# Designing a nanobody against arsenate reductase

The target is arsenate reductase from Chitinophagaceae: MITLLHINTCSKSRCALDFVQTSHQEFEIRDYIADPLNKAELQDLLEKLKAKPLDIIRKGALLFKEQYEGKVLSDAEWIEVLVEHPALLERPILIDGEVALVGRPPERIAAYLQTKG

The starting nanobody, numbered sequentially rather than by an antibody scheme: QVQLVESGGGLVQAGGSLTLSCVASGRTAIIYALGWFRQAPGKEREFVAAIEWFGGSTNYADSVKGRFTISRDDAKNTVYLQMNSLKPEETAVYYCAAGQFEGKARSPERVHYWGQGTQVTVSS

In silico complex, binder last:
Amino acid sequence: MITLLHINTCSKSRCALDFVQTSHQEFEIRDYIADPLNKAELQDLLEKLKAKPLDIIRKGALLFKEQYEGKVLSDAEWIEVLVEHPALLERPILIDGEVALVGRPPERIAAYLQTKG
Amino acid sequence: QVQLVESGGGLVQAGGSLTLSCVASGRTAIIYALGWFRQAPGKEREFVAAIEWFGGSTNYADSVKGRFTISRDDAKNTVYLQMNSLKPEETAVYYCAAGQFEGKARSPERVHYWGQGTQVTVSS
Repeated sequence: MITLLHINTCSKSRCALDFVQTSHQEFEIRDYIADPLNKAELQDLLEKLKAKPLDIIRKGALLFKEQYEGKVLSDAEWIEVLVEHPALLERPILIDGEVALVGRPPERIAAYLQTKG
Repeated sequence: QVQLVESGGGLVQAGGSLTLSCVASGRTAIIYALGWFRQAPGKEREFVAAIEWFGGSTNYADSVKGRFTISRDDAKNTVYLQMNSLKPEETAVYYCAAGQFEGKARSPERVHYWGQGTQVTVSS
């Protein structure tokens, strides 16, 4: 089962959604703003991505630049920042079992879907 | 999940050239960047060059700019490091690396998958 962490206001996220929709694979959409990831879900996601929390923070976001840029926080503290501020989560993200990937560029999603199975 | 296999190492005289290859296999769509680190005896692994897996932007350590060229063959999932005008201090084990290393984030901590390494020896 494919889960796409998605928000309609992001063009790259819409592009990834189009790829997933045309793949004819079973999938679900998670609006991570309306239905934010909790700490356990973020920890699991980071394991699948093989990523540090900072890797999946939108560093171009105004909130990050104003309050967090240049700060030295632990991984656990950065995860709490993502719990508190879901809009800082980078998107889109595809999750498929034990695999996850950030769809930037969205062609990464297309390439994954074409080689799946 | 991703396997990296280097080849092309060997002995070369100073001023000479050598091409390293790294073949990526497995779930290569999850690779963000593929590149090379090297480790001289008694030293820590250091960044050499990388290419973004999608998009193809290249990045080089200052010490190799103009002499080394990284490129890739998408059809073969292979990245090449062309090393020209080699110097004796470039003697090292060269490691293929896949990870999220870009700009100033070029440390070994950013590497998700390592190859086994290939020895490059530059004789004076």

Every structure here is a computed model, and every binding outcome is a prediction drawn from those models, not a measurement.

## The binder's three loops

What happens with the swaps L34M in CDR1 and K104G in CDR3, where neither original binder residue keeps a steady contact with the target? Predicted binding is weaker, so the starting design stays. The variant cannot be placed reliably on the target, and the contacts do not explain the loss.

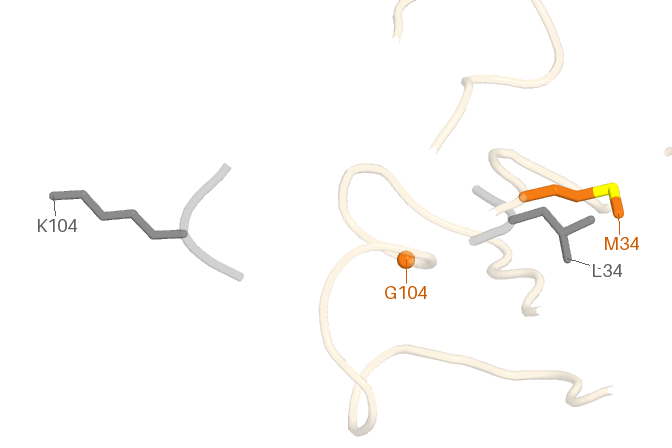
The L34M and K104G sites, with old side chains gray and new ones orange; target residues, blue in close-ups, are too distant to appear here. Each close-up shows one of several predicted models, with close polar atoms joined by dashes; the description keeps to bonds found in a majority of the models.

The binder's Phe54, in CDR2, rests against the target's Pro105, Arg108 and Ala111, while its Phe101, in CDR3, has no lasting partner. What do F54I and F101N do together? They make predicted binding stronger, and both are carried forward.

The binder shifts. Its Ile54 still meets target Pro105 and Arg108, and its Asn101 hydrogen-bonds to the backbone of target Leu49 and Lys50. Binder Gln100 gains contact with target Lys50 and a backbone hydrogen bond to Arg108. In exchange, binder Ala29 leaves target Ala111, and binder Tyr32 loses its bond to the target's Val102 backbone. Trading an idle ring for an amide that can pair with backbone plausibly helps, though this round cannot separate the swaps.

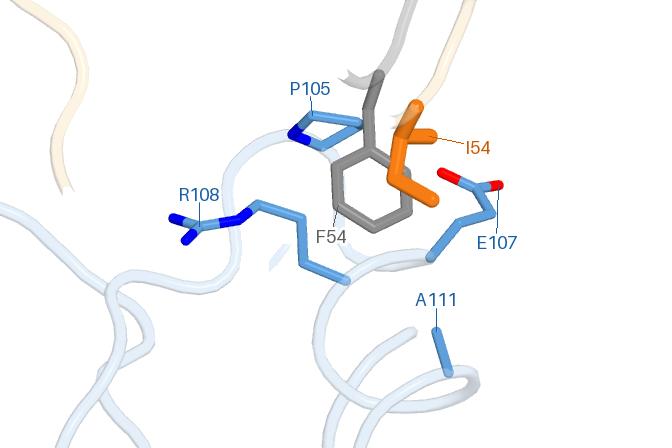
F54I beside target Pro105, Glu107, Arg108 and Ala111.

How about I30L with E109D? The binder's Ile30 hydrogen-bonds through its backbone to target Arg108, and its Glu109 makes no consistent contact. Predicted binding is stronger, and this becomes the best design so far. Binder Leu30 keeps the backbone bond and also lies against target Val99 and Tyr112, while binder Arg27 loses contact with that valine. Moving the side chain's branch outward may help it reach this hydrophobic patch. Binder Asp109 finds no steady partner, but an indirect contribution remains possible.

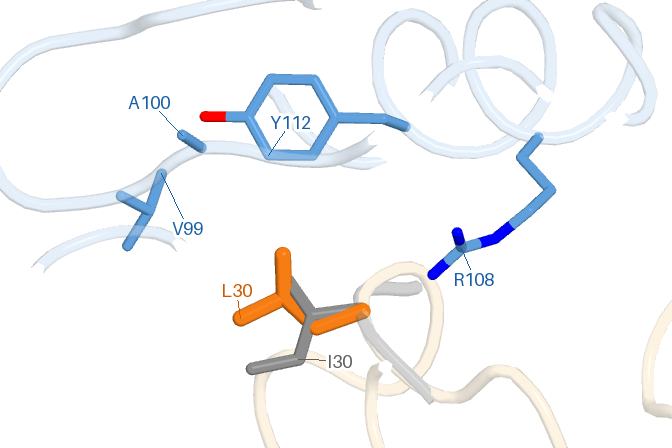
I30L with target Val99, Ala100, Arg108 and Tyr112.

In CDR3, binder Ala105 has no regular contact and binder Tyr113 only grazes target Lys50. Which way do A105G and Y113W move the prediction? Toward stronger binding, so both join the best design so far. Binder Trp113 now settles against Lys50, while binder Gln100 trades its contact with that lysine for a hydrogen bond to the target's Ala100 backbone. The broader indole probably covers the lysine's hydrocarbon stem better, although the new glycine, without a steady contact itself, could also alter how the loop bends.

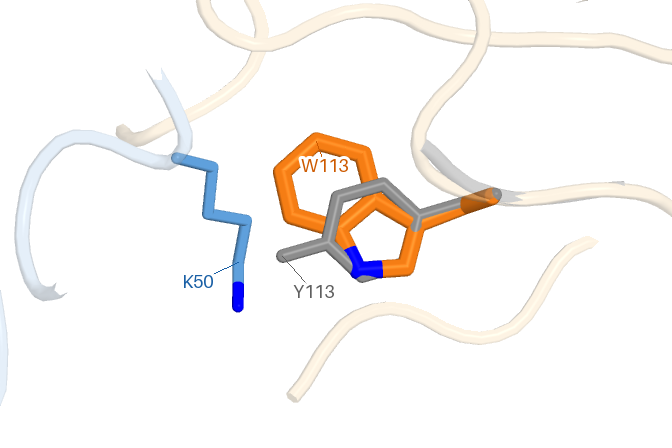
Y113W next to target Lys50.

## Around the target's Pro105 and Arg108

Binder Ile31 just brushes target Arg108, and binder Ile54 sits against both that arginine and Pro105. What follows from I31S and I54L? Predicted binding is much weaker, and the pair is dropped. No dependable model of the complex emerges. Serine removes hydrophobic bulk and leucine changes the branching, so either could disturb how the loops fit around the arginine.

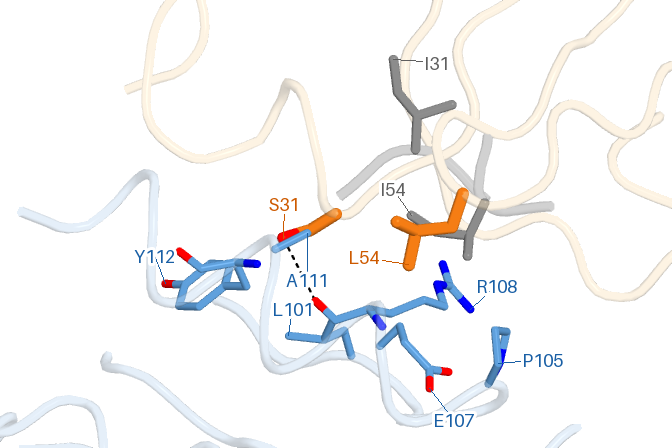
I31S and I54L among target residues including Pro105, Arg108 and Ala111.

Suppose the binder takes Y32K and I54N. Its Tyr32 leans on target Arg108, and its Ile54 on Pro105 and Arg108, so what should we expect? The result is far weaker predicted binding, and neither swap stays. The variant's position is uncertain, but the chemistry suggests a reason: packing surfaces become polar, and a positive charge arrives beside a positive arginine.

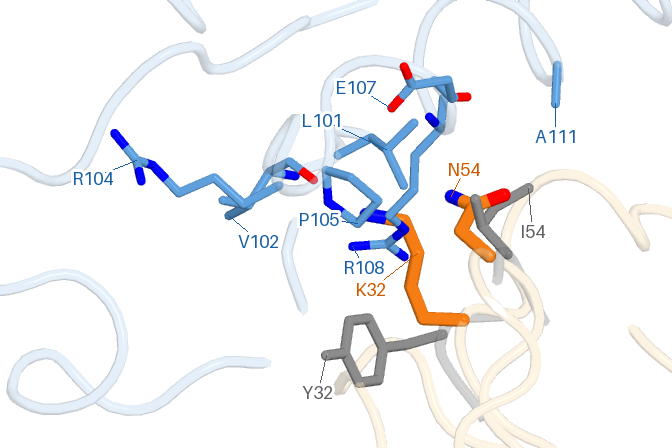
Y32K and I54N, overlaid on the earlier pose, near target Arg104, Pro105 and Arg108.

## The target's Tyr112 patch and neighboring backbone

What of L30M with N101D? Binder Leu30 touches target Val99 and Tyr112 and bonds through its backbone to Arg108, while binder Asn101 bonds to the target backbone at Leu49 and Lys50. Predicted binding weakens sharply, and the best design so far stands. There is no trustworthy pose to inspect. Aspartate resembles asparagine in shape, but its side chain cannot donate a hydrogen bond to a backbone carbonyl, which may matter here. The more flexible methionine could also carry a cost.

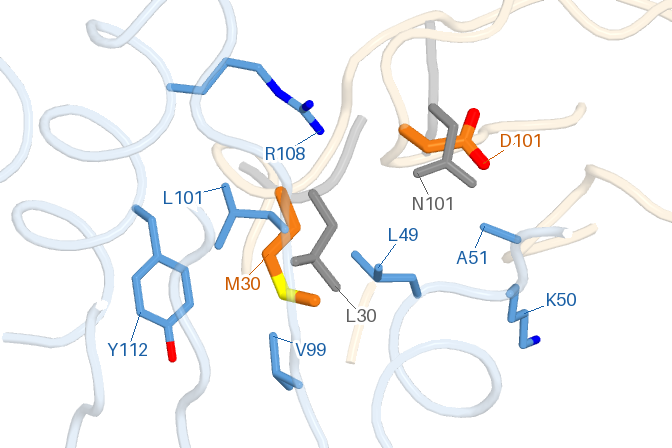
L30M and N101D with target Leu49, Lys50, Val99 and Tyr112.

Binder Arg27 lies along target Tyr112 and hydrogen-bonds to it. Binder Gln100 bonds to the target's Ala100 backbone and, through its own backbone, to Arg108. How does the design fare with R27G and Q100I? Its predicted binding is much weaker, and the swaps are discarded. The model cannot settle on a placement. Neither glycine nor isoleucine offers side-chain hydrogen bonds, so lost polar contacts are a reasonable suspect.

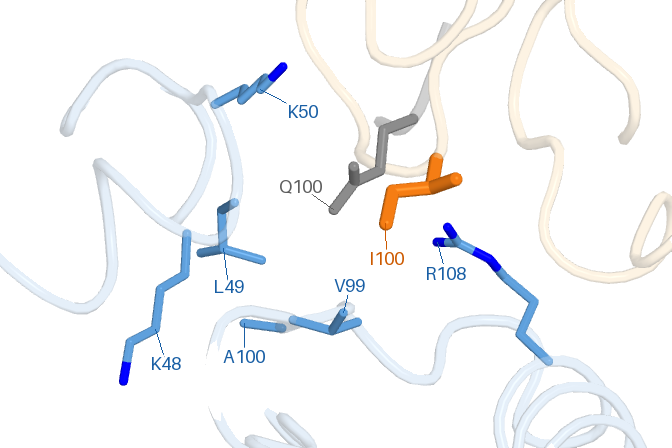
Q100I near target Lys50, Val99, Ala100 and Arg108.

Where do L30Y and Y32R lead, given that binder Leu30 meets target Val99, Tyr112 and Arg108, and binder Tyr32 rests on that same arginine? They lead to far weaker predicted binding and are set aside. With no reliable pose, we can only infer that tyrosine may crowd the leucine's site, or that the new arginine repels the target's.

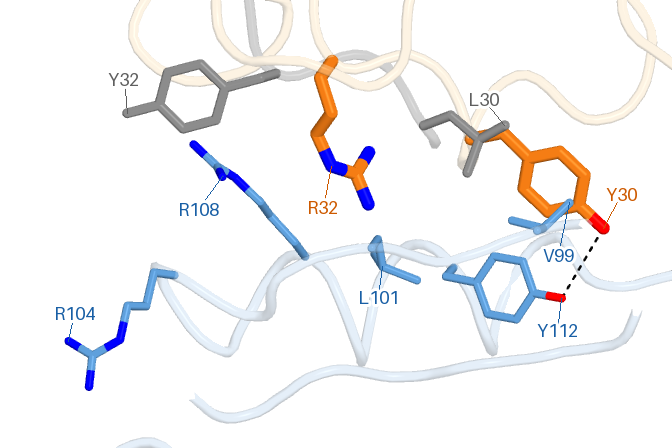
L30Y and Y32R beside target Val99, Arg104, Arg108 and Tyr112.

Binder Ala29 touches target Tyr112, close to where binder Tyr32 meets target Arg108. What if both grow, through A29F and Y32W? Binding is predicted to be much weaker, so neither is kept. The nanobody adopts a different pose, in which its Phe29 has no steady partner and its Trp32 contacts target Val99. The original arrangement may lack room for the added bulk.

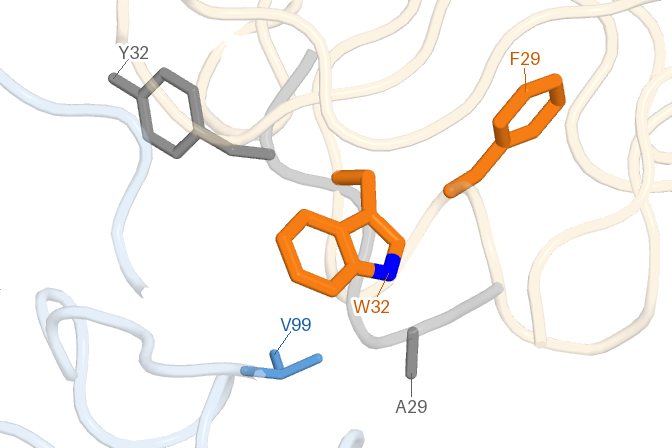
A29F and Y32W near target Val99, with the old binder overlaid on the new pose.

## From the target's Leu49 to Asp55

The binder's Arg110 forms a salt bridge with target Asp55, and its Tyr32 lies against target Arg108. What comes of Y32L with R110K? Predicted binding becomes far weaker, and the variant is left behind without a credible placement. Leucine stays hydrophobic and lysine stays positive, so shape may be the issue: the flat aromatic ring, the forked end of arginine, or both.

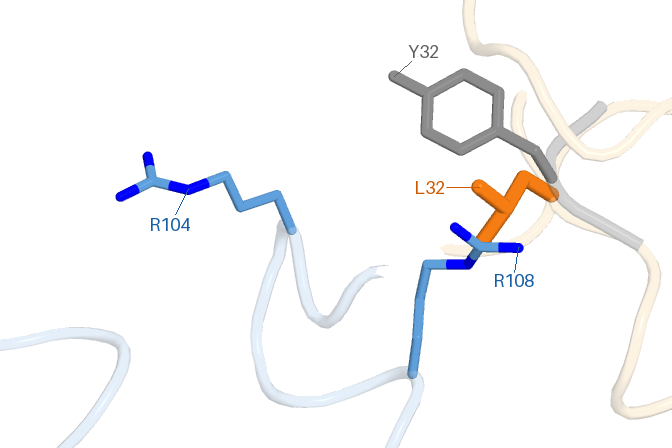
Y32L, overlaid on the earlier pose, with target Arg104 and Arg108.

And L30N with N101K? These replace the binder leucine that contacts target Val99, Tyr112 and Arg108, and the binder asparagine that bonds to the target's Leu49 and Lys50 backbone. This round gives much weaker predicted binding and is not carried forward. The new contacts cannot be read with confidence. A polar amide probably suits the hydrophobic patch poorly, and a long, charged lysine may not reproduce asparagine's bonding geometry.

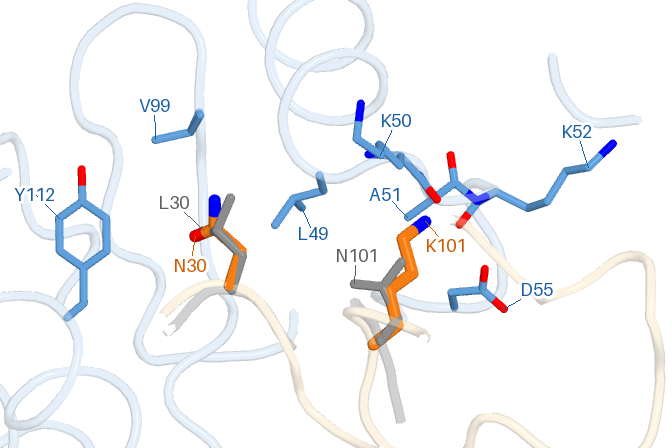
L30N and N101K, overlaid on the earlier pose, near target Leu49, Lys50, Val99 and Tyr112.

Binder Arg27 both touches and hydrogen-bonds to target Tyr112, while binder Asn101 holds the target backbone at Leu49 and Lys50. How do R27N and N101S compare? Predicted binding is weaker, and the best design so far is unchanged. Binder Asn27 has no stable contact. Binder Ser101 keeps the bond to target Leu49 and touches Ala51, but misses Lys50. Binder Gln100 picks up the target's Lys48 backbone and contact with Lys50, apparently too little to offset the shorter side chains.

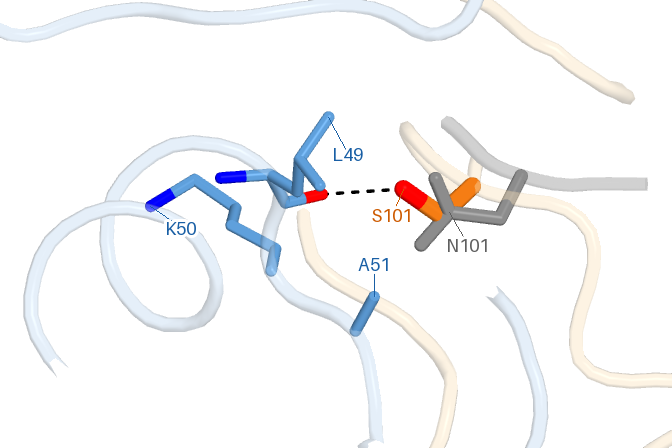
N101S beside target Leu49, Lys50 and Ala51.

What happens when N101V and R110M put hydrophobic side chains where the binder bonds to the target's Leu49 and Lys50 backbone and pairs with its Asp55? Far weaker binding is predicted, and both swaps are rejected. Binder Val101 rests on target Ala51, and binder Met110 hardly reaches Asp55. Although binder Gln100 gains a bond to the target's Lys48 backbone, the missing hydrogen bonds and salt bridge likely outweigh it.

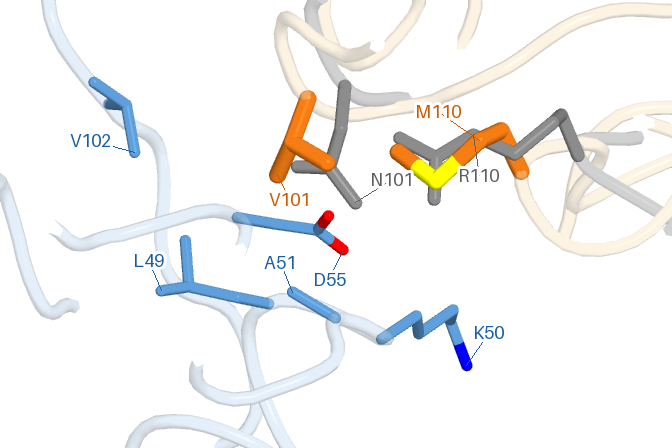
N101V and R110M with target Leu49, Lys50, Ala51 and Asp55.

## Between the target's Arg108 and Lys50

Binder Ile31 skims target Arg108, and binder Tyr32 presses against it. What do I31L and Y32L change? They leave predicted binding much weaker and are not retained. Each leucine touches the arginine roughly as its predecessor did. Binder Ile54 adds contact with target Glu107, and binder Gln100 with target Lys48 and Lys50, while binder Asn101 loses its bond to the Lys50 backbone. These changes do not readily explain so large a drop. Perhaps an aromatic face suits arginine in a way that leucine cannot match.

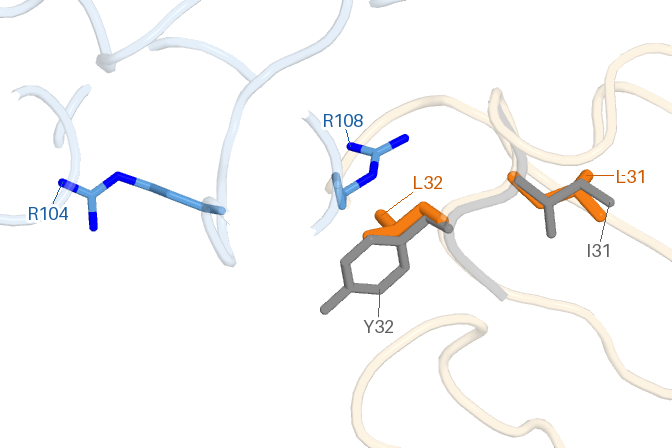
I31L and Y32L next to target Arg104 and Arg108.

How does the binder respond to Y32R and N101D, which put a positive charge where it meets target Arg108 and a negative one where it bonds to the target's Leu49 and Lys50 backbone? Its predicted binding is far weaker, so the swaps go no further. No convincing pose is found. Charge repulsion and a lost hydrogen-bond donor fit the earlier rounds with these swaps, though neither is tested alone.

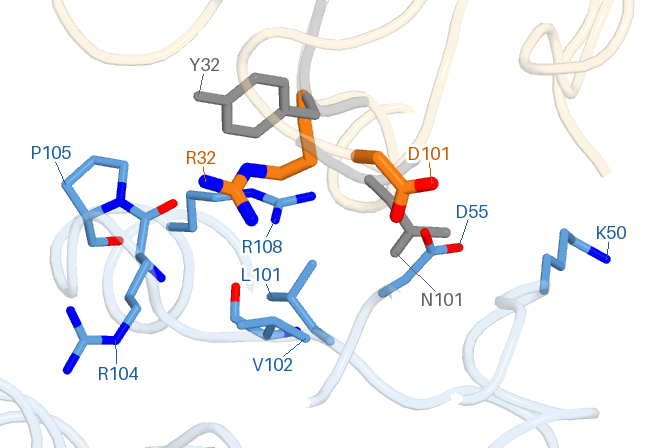
Y32R and N101D, overlaid on the earlier pose, near target Lys50, Asp55, Arg104 and Arg108.

Binder Gln100 hydrogen-bonds to target Ala100 and Arg108, and its neighbor Asn101 to target Leu49 and Lys50. What is the effect of Q100Y and N101L? Predicted binding weakens greatly, and the best design so far remains. Binder Tyr100 takes over the bond to the target's Leu49 backbone and touches Ala51, leaving binder Leu101 without a steady partner. Binder Tyr32 regains its bond to target Val102, but binder Leu30 loses its backbone bond to Arg108. The rearranged network seems a poor substitute for the one the amides support.

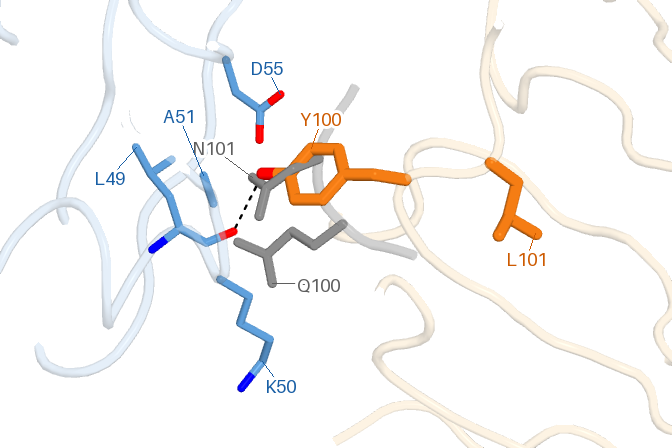
Q100Y and N101L with target Leu49, Lys50, Ala51 and Asp55, the old binder overlaid on the new pose.

The binder's His112 lies against target Lys50 and bonds to its backbone, while the binder's Gln100 links to target Ala100 and Arg108. What do Q100D and H112E bring? Much weaker predicted binding, so neither is adopted. The complex cannot be modeled with confidence. Acids might seem attractive near lysine and arginine, but the original side chains bond to target backbone, where a carboxylate may be unable to replace them.

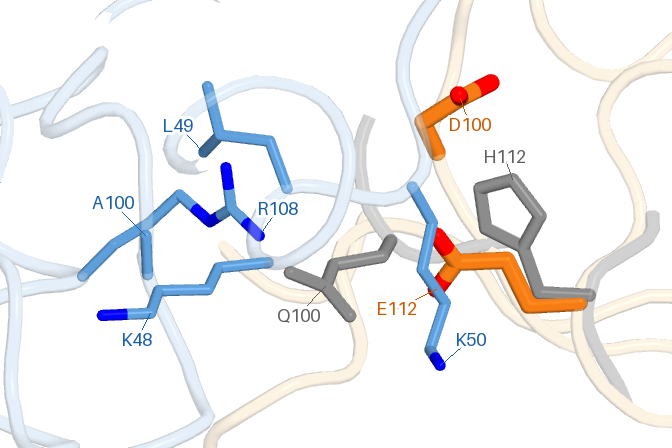
Q100D and H112E, overlaid on the earlier pose, near target Lys48, Lys50, Ala100 and Arg108.

## The whole interface

The best design overall comes from the fourth round and carries I30L, F54I, F101N, A105G, E109D and Y113W. Its predicted binding is much stronger than the starting nanobody's, and its interface is modeled with confidence.

Its sequence is: QVQLVESGGGLVQAGGSLTLSCVASGRTALIYALGWFRQAPGKEREFVAAIEWIGGSTNYADSVKGRFTISRDDAKNTVYLQMNSLKPEETAVYYCAAGQNEGKGRSPDRVHWWGQGTQVTVSS

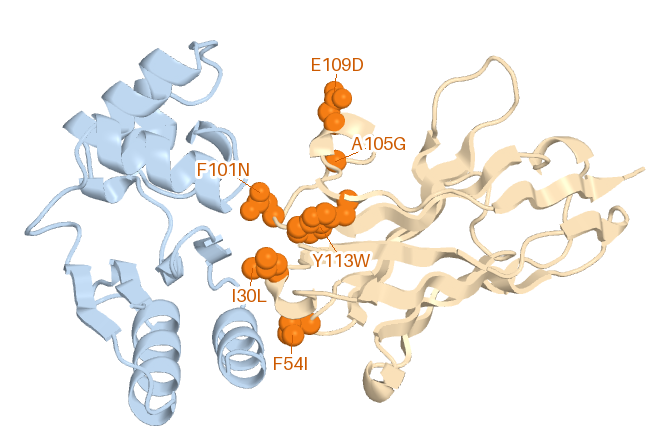
The final complex, with the target pale blue, the binder pale orange and the side chains that differ from the start as orange spheres.

So what does this target want from a binder? Around the target's Val99, Pro105, Arg108 and Tyr112, the predictions favor closely fitted packing: a small Ala29, a hydrophobic Leu30, an aromatic Tyr32 and a branched Ile54 on the binder, with its Arg27 hydrogen-bonding to target Tyr112. From CDR3 they favor side chains that can donate hydrogen bonds to target backbone, namely Gln100, Asn101 and His112. Alongside these, binder Trp113 covers target Lys50, and binder Arg110 pairs with target Asp55.

Because the swaps come in pairs, each single preference is an inference. With that caution, the predictions argue against positive charge or loss of the ring at binder position 32, added bulk at 29 and 32, and charged or hydrophobic replacements for the amides at 100 and 101. They also favor leaving the binder's Ile31, Ile54 and Arg110 in place, since even close chemical relatives appear only in designs with much weaker predicted binding.